Scientist: The target is a DUF4878 domain-containing protein: MKPRYAILTILLLVACLNRNTPQAVTEDFIYNYYKLANQEAALQLTSGLATEMLEAEIGRLQEVRAPGDPAPEMPKMEYKQTGKETSSEVENVTHVLFNYQLTIKNRGGKTTHTRKVVITTENIDGQWKVVNFDEY

The starting nanobody, numbered sequentially along its chain, is: QVQLVESGGGLVQAGGSLRLSCAASGYTNSILTMGWYRQAPGKERELVAGISFSSGTTYYADSVKGRFTISRDNAKNTVYLQMNSLKPEDTAVYYCAALVRAPVFTRYWGQGTQVTVSS

Here is the predicted structure of the unmutated complex.
Amino acid sequence: MKPRYAILTILLLVACLNRNTPQAVTEDFIYNYYKLANQEAALQLTSGLATEMLEAEIGRLQEVRAPGDPAPEMPKMEYKQTGKETSSEVENVTHVLFNYQLTIKNRGGKTTHTRKVVITTENIDGQWKVVNFDEY
Amino acid sequence: QVQLVESGGGLVQAGGSLRLSCAASGYTNSILTMGWYRQAPGKERELVAGISFSSGTTYYADSVKGRFTISRDNAKNTVYLQMNSLKPEDTAVYYCAALVRAPVFTRYWGQGTQVTVSS
């Protein structure tokens, strides 16, 4: 086995596994929170106000759900990135903002609603985190 | 819109202290950072200190490290600049600023408060 093939394989794996970027963290957040409705998985990607919002939501869900209750039927959700903006202050406080359009299909897909979501990320001690999200 | 109201400027002798306050109102949930800039006559406006609302990470210009402390009151959307060991070169108009993310990054400014340090 030649070392060149091993080096190429390792580089491809690292590139596929690098989820510590503003783009990857945002994609993972919108998938877990909006597509899967998995607040606890999404929580792991957050800091700041986004964490406070998700912790409050999880607490509310725990108060109203009994163990063993069937999961509610989820509406079909699609999303598309519509924009990106970076803001850097002097020194290392950098934010990356992502705009998304959500498309929500209810009642077997017969009605369609759209919402806008703005997801904001910040680099915190070398880790990209979702620090805020807003729907419009 | 975010509105910023500064207070706490004034005249102080060298070696003295002042505390600046900046209260934010309006769409304050959209604030990413707040900070203090200063502008002395004939000079460009410079960032003095800043704080991230999400992480609490602080920034200080080299000229003020160890003398100035920025802090945030979590309950009031208010930031403070504690200025100790003041020097005549700290004389400037001090401006509060907020970086806001909706729907594009926007910076809002206060009207400024004068700080004058006499020798």

All structures and changes in binding here are predictions, not measurements.

How do binder mutations P to E at position 103 and V to T at position 104 affect binding strength?

Colleague: Predicted binding strength increases greatly. The old CDR3 residues only graze the target. E103 makes a salt bridge with target K116 and a backbone hydrogen bond to N99, while T104 hydrogen-bonds to target E85. Binder Y59 also gains contact with target V93. Polar partners probably suit this charged patch, though neither mutation can be credited alone. This candidate becomes the template, the design that further mutations build on.

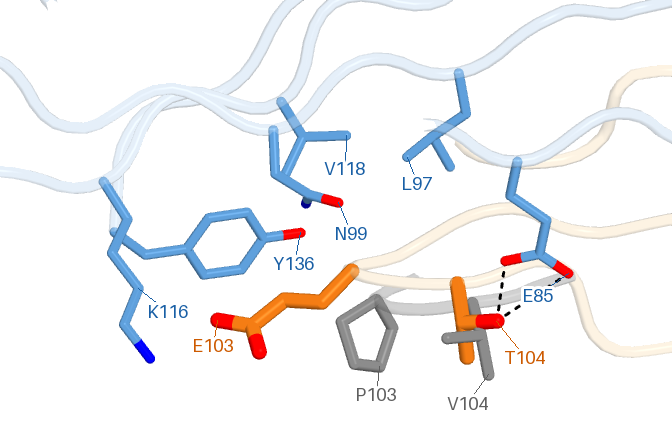
P to E at position 103 and V to T at position 104, with old side chains gray, new ones orange, and target residues including E85, N99 and K116 blue. These views use one predicted model apiece and draw its polar contacts as dashes; the discussion ignores those that don't recur across predictions.

Scientist: Does S to K at position 52 strengthen or weaken the complex?

Colleague: It weakens the modelled complex considerably. This CDR2 serine hydrogen-bonds to target E122. Lysine instead reaches target M53, F133 and D134 in a shifted pose, and binder Y59 and T104 lose contacts. Its salt bridge with D134 apparently cannot repay the rearrangement.

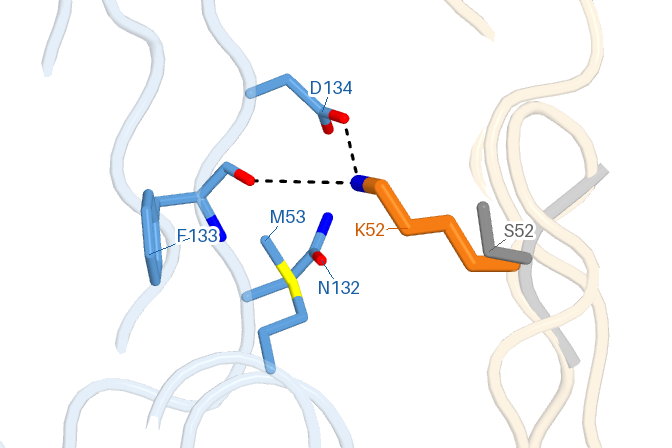
S to K at position 52 near target M53, F133 and D134, with the old binder superimposed on the new pose.

Scientist: Do Y to W at position 59 and F to H at position 105 improve recognition of the target?

Colleague: No, predicted recognition worsens sharply. Binder Y59 rests on target E89, V90 and V93, and F105 in CDR3 covers target E85 to S87 and H95 to L97. The candidate cannot be placed reliably, so there are no new contacts to interpret, and either mutation could be responsible.

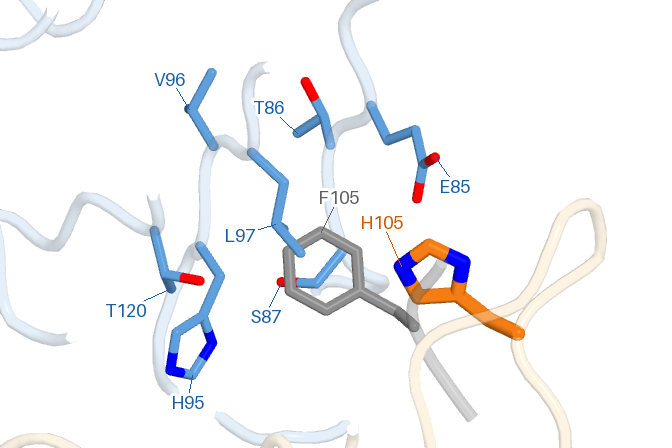
F to H at position 105, with target E85 to S87, H95 to L97 and T120.

Scientist: What's the verdict on N to G at position 29?

Colleague: Unfavorable: weaker binding is expected. This CDR1 asparagine only brushes target L49 and N132, and glycine keeps no lasting contact. Binder S54 and R101 find new partners, but L32, S54 and S55 lose contacts with target T120, E122 and I124, respectively. Glycine may loosen the loop.

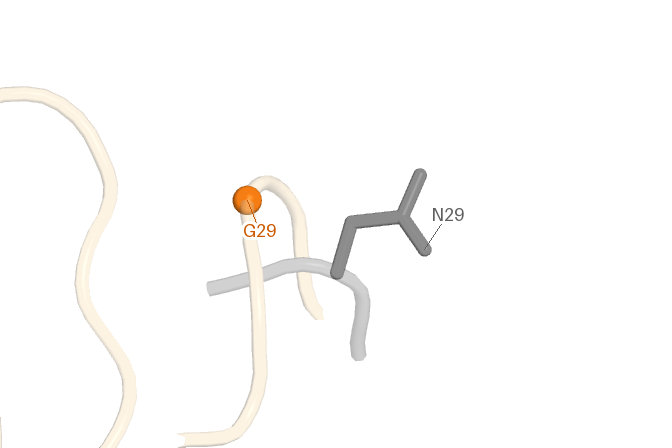
N to G at position 29, with the old binder superimposed on the new pose and no target residue near enough to draw.

Scientist: True or false: compared with the template, Y to I at position 59 changes binding very little.

Colleague: False; computed binding deteriorates. The CDR2 tyrosine lies against target E89, V90 and V93, whereas isoleucine holds on to nothing, probably because it lacks the ring's reach.

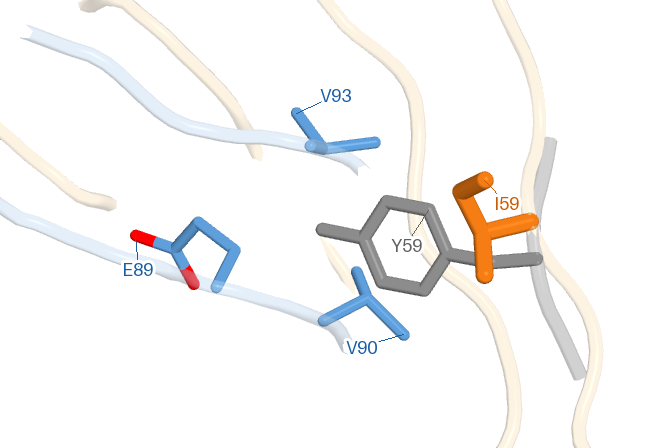
Y to I at position 59, with target E89, V90 and V93.

Scientist: Explain what A to E at position 102 does to binding.

Colleague: It enhances predicted binding and joins the template. Both residues merely skim target L97, V118 and Y136 from CDR3, so local contacts don't explain the gain. Elsewhere, binder T33 acquires a hydrogen bond to target E89.

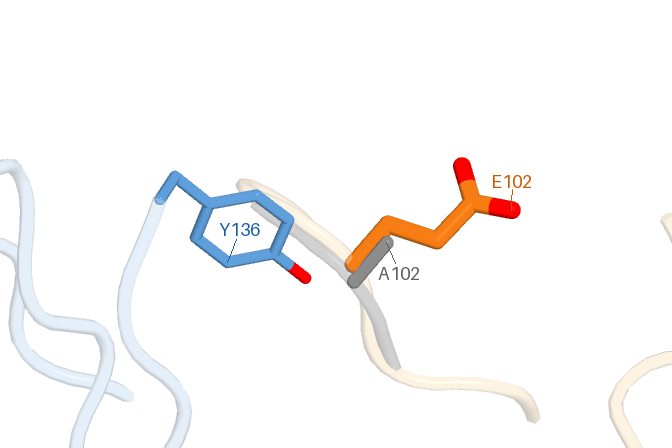
A to E at position 102, beside target Y136.

Scientist: What is the impact of L to I at position 32 with F to Y at position 105?

Colleague: Predicted binding strength drops steeply, and no dependable pose emerges. In the template, L32 in CDR1 and F105 both lean on target H95, and L32 also meets target T120. Altered branching or an added hydroxyl might crowd this patch, but their effects can't be separated.

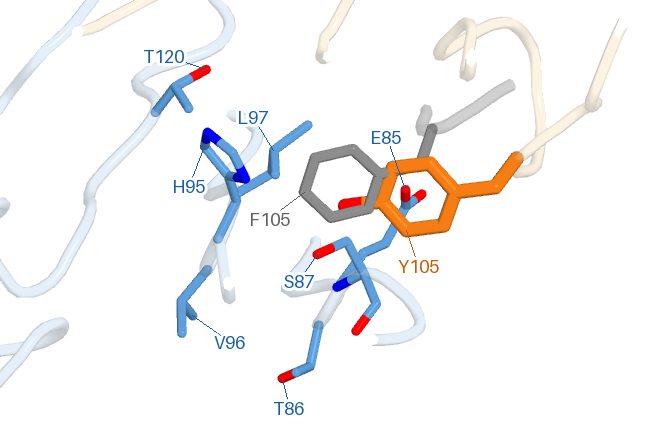
F to Y at position 105, with target E85 to S87, H95 to L97 and T120.

Scientist: Is the complex stronger or weaker with N to R at position 29?

Colleague: Much weaker, by prediction. The template's asparagine now sits against target L49, while arginine only grazes L49 and N132. Binder R101 gains contact with target L97, and binder Y59 leaves target E89. These modest changes don't fully explain so large a loss.

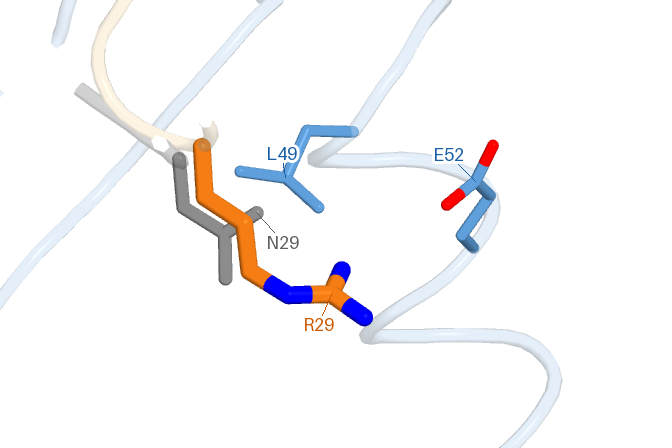
N to R at position 29, with target L49 and E52.

Scientist: Does R to Y at position 101 confer better recognition?

Colleague: No, modelled recognition worsens. This CDR3 arginine touches target N132 and forms a salt bridge with D134. Tyrosine instead lies on target E85 and L97 and hydrogen-bonds to N99. The binder shifts, gaining contacts through S54 and Y59 but losing others through N29, L32 and S55. The ring seems to draw it into a poorer fit.

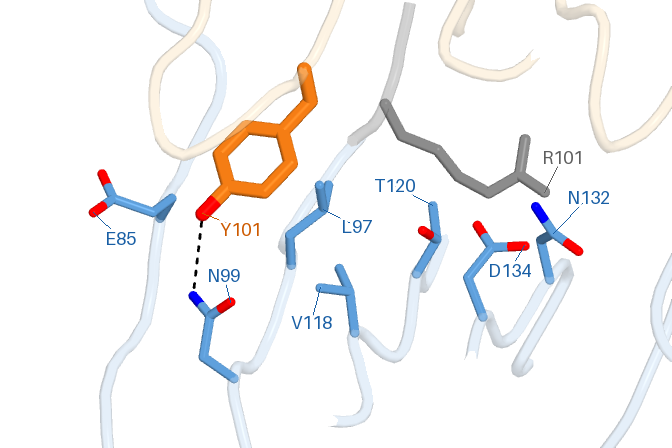
R to Y at position 101, with target residues including E85, L97, N99, N132 and D134.

Scientist: What's the binding verdict on L to M at position 32?

Colleague: Unfavorable: far weaker predicted binding. Methionine meets target H95 and T120 just as leucine does, although binder N29 and T104 lose their contacts with target L49 and E85. Leucine's shape may matter, but the local contacts give no explanation.

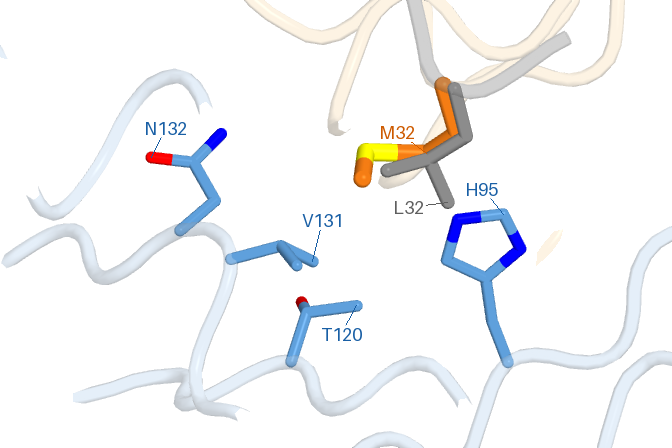
L to M at position 32, with target H95, T120, V131 and N132.

Scientist: True or false: on the current template, N to G at position 29 makes little difference.

Colleague: False; expected binding deteriorates severely. Asparagine rests against target L49, and the glycine candidate has no trustworthy placement. Extra loop flexibility is again a possible cause.

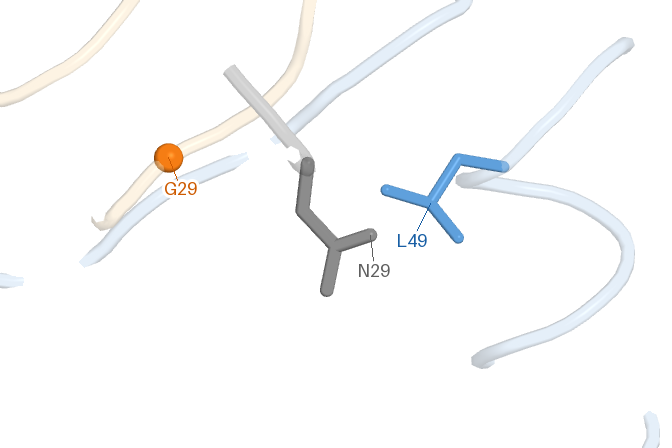
N to G at position 29 near target L49, with the candidate superimposed on the template's pose.

Scientist: What do L to H at position 32 and S to K at position 52 do together?

Colleague: They greatly impair predicted binding, leaving the pose uncertain. They replace the leucine against target H95 and T120 and the serine bonded to target E122. Lysine fares badly alone on an earlier template, so histidine's share is unknown.

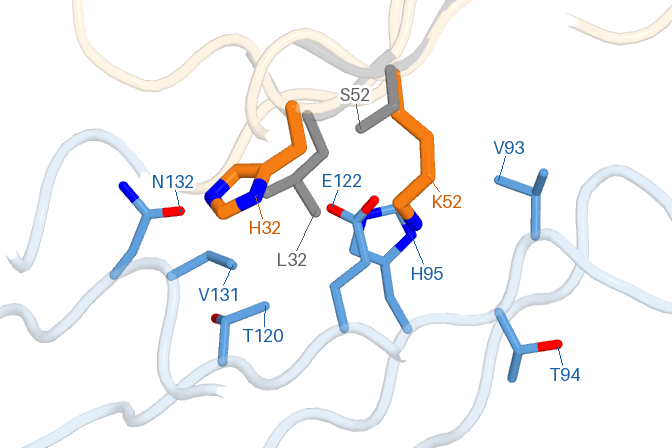
L to H at position 32 and S to K at position 52, superimposed on the template's pose, near target residues including H95, T120 and E122.

Scientist: Identify the impact of R to Q at position 101.

Colleague: Computed binding strength increases, and this becomes the template. Glutamine gives up the salt bridge with target D134 but keeps N132, adds contact with V118 and hydrogen-bonds to T120. A smaller polar side chain seems to fit better than arginine or tyrosine. Binder N29 and T104 lose their contacts with target L49 and E85 here too, suggesting neither contact is essential.

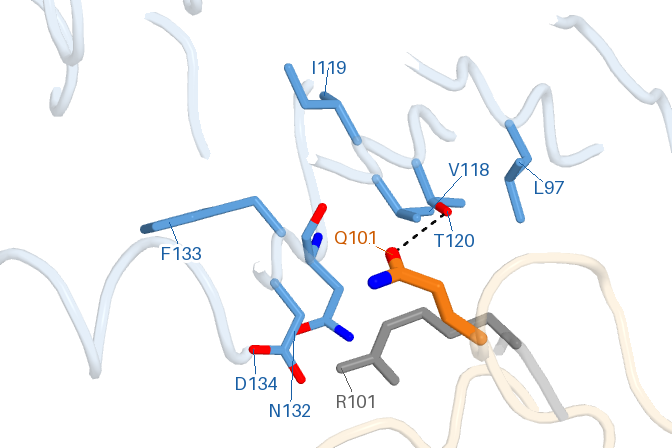
R to Q at position 101, with target residues including V118, T120, N132 and D134.

Scientist: Does L to Q at position 99 strengthen or weaken the complex?

Colleague: It weakens the predicted complex drastically, with no reliable pose. This CDR3 leucine only brushes target S87, E89 and H95, which explains little. It might support the loop's shape.

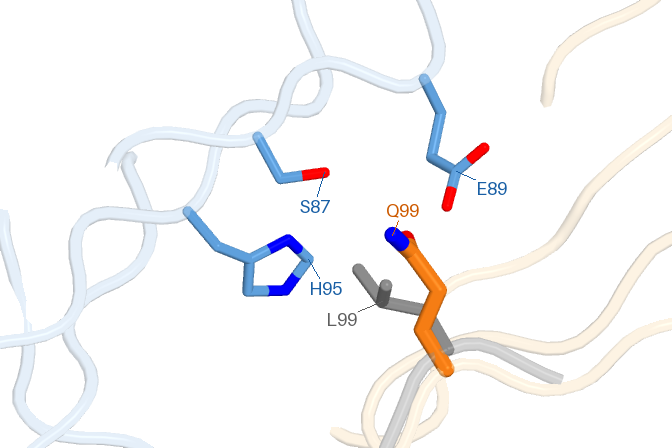
L to Q at position 99, superimposed on the template's pose, with target S87, E89 and H95.

Scientist: Does F to L at position 105 improve recognition?

Colleague: No; predicted recognition is about the same, and the template keeps phenylalanine. Leucine retains the backbone hydrogen bond to target E85 and the packing against E85, S87 and L97, but loses T86, H95, V96 and T120. Binder L99 settles against target H95, perhaps compensating. An aromatic ring appears dispensable.

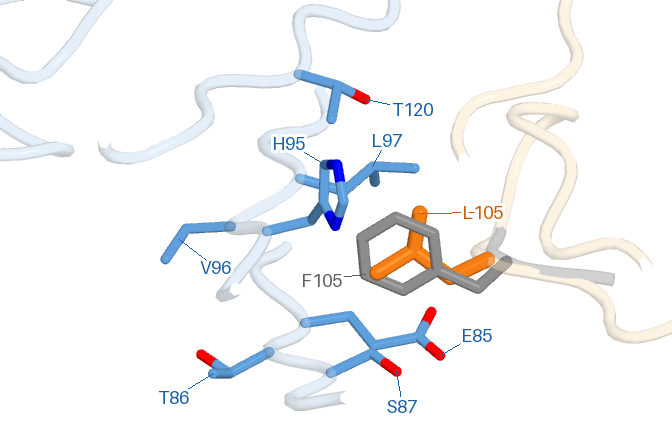
F to L at position 105, with target E85 to S87, H95 to L97 and T120.

Scientist: What's the verdict on T to H at position 33 with S to A at position 55?

Colleague: Unfavorable: much weaker modelled binding, without a credible pose. T33 in CDR1 hydrogen-bonds to target E89, while S55 in CDR2 bonds to target E122 and touches I124. Histidine adds bulk and alanine removes a hydroxyl, and either could be costly.

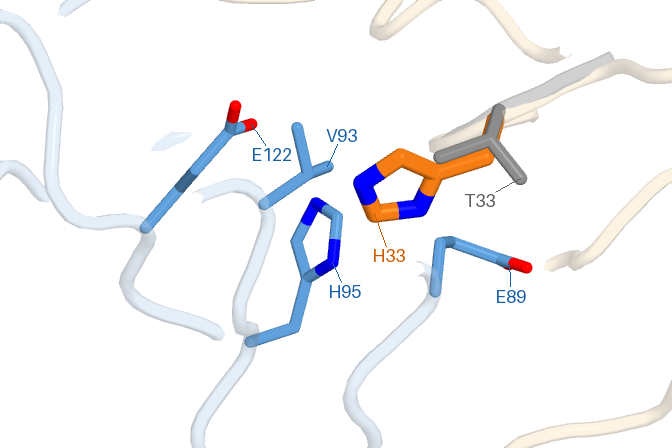
T to H at position 33, superimposed on the template's pose, with target E89, V93, H95 and E122.

Scientist: True or false: E to D at position 102 changes binding very little.

Colleague: False; predicted binding deteriorates sharply. Glutamate only skims the target, whereas the aspartate residue makes a backbone hydrogen bond to target Y136. However, binder T33 loses its bond to target E89, and binder Y59 leaves target E89 and V93. With charge unchanged, side-chain length may affect how the binder sits.

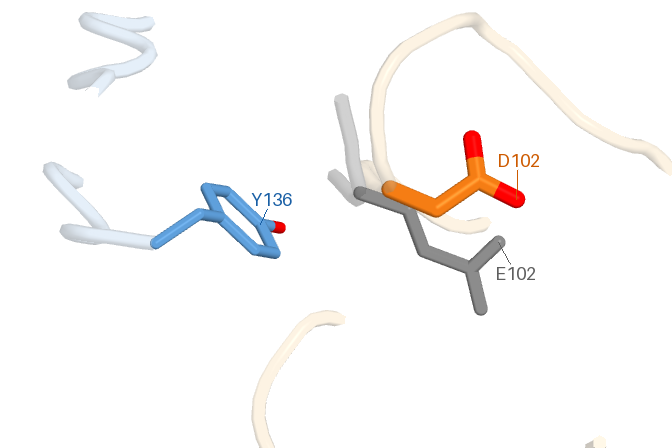
E to D at position 102, beside target Y136.

Scientist: Explain what E to R at position 103 does.

Colleague: It leaves computed binding essentially unchanged, so the template stays. The salt bridge with target K116 disappears, but the backbone hydrogen bond to N99 and contact with Y136 persist. Binder T33 and Y59 let go of target E89, while binder N29, T33 and S52 gain contacts with target N132, V90 and V93, respectively. The salt bridge seems replaceable.

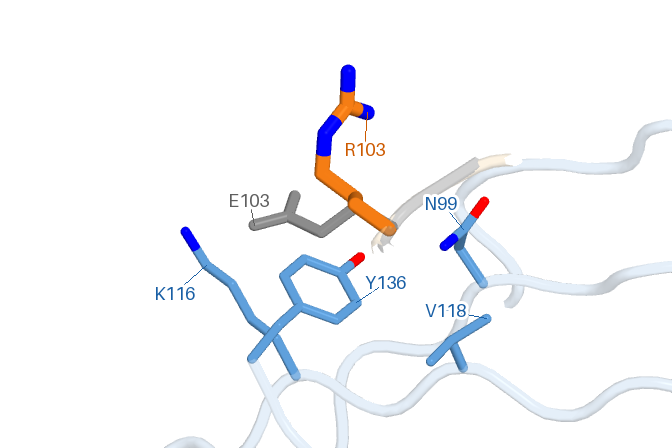
E to R at position 103, with target N99, K116, V118 and Y136.

Scientist: Which design is best overall?

Colleague: The one carrying Q101, E102, E103 and T104, which has a confidently modelled interface and far better predicted binding than the start: QVQLVESGGGLVQAGGSLRLSCAASGYTNSILTMGWYRQAPGKERELVAGISFSSGTTYYADSVKGRFTISRDNAKNTVYLQMNSLKPEDTAVYYCAALVQEETFTRYWGQGTQVTVSS

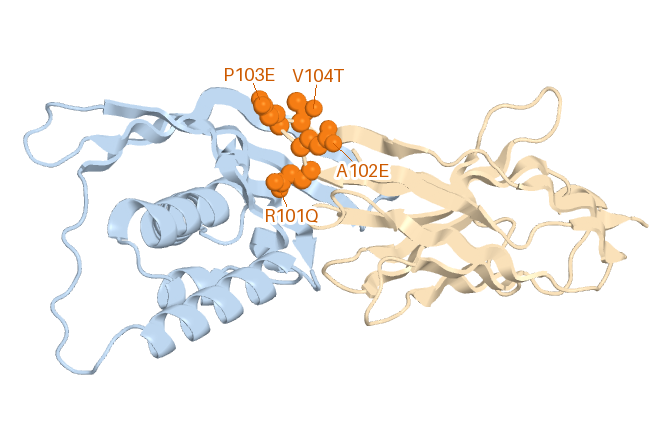
The final complex, with the target pale blue, the binder pale orange and side chains that differ from the start as orange spheres.

Scientist: What does this target want from a binder?

Colleague: The predictions favor hydrophobic packing on its strands, with hydroxyl groups meeting its glutamates. That means binder L32 against target H95 and T120, Y59 over target V90 and V93, and phenylalanine or leucine at 105 beside target E85 and L97. Binder S52, S54 and S55 bond to target E122, while binder T33, Y37 and R107 engage target E89.

In CDR3, they favor glutamine at 101 reaching target T120, glutamate at 102, and the E103 and T104 pair, though arginine also serves at 103. They favor keeping binder N29 and L99 despite their sparse contacts. They argue against lysine at 52 and tyrosine at 101, which shift the pose, against isoleucine at 59, and against assuming that conservative mutations, such as methionine at 32 or aspartate at 102, are harmless.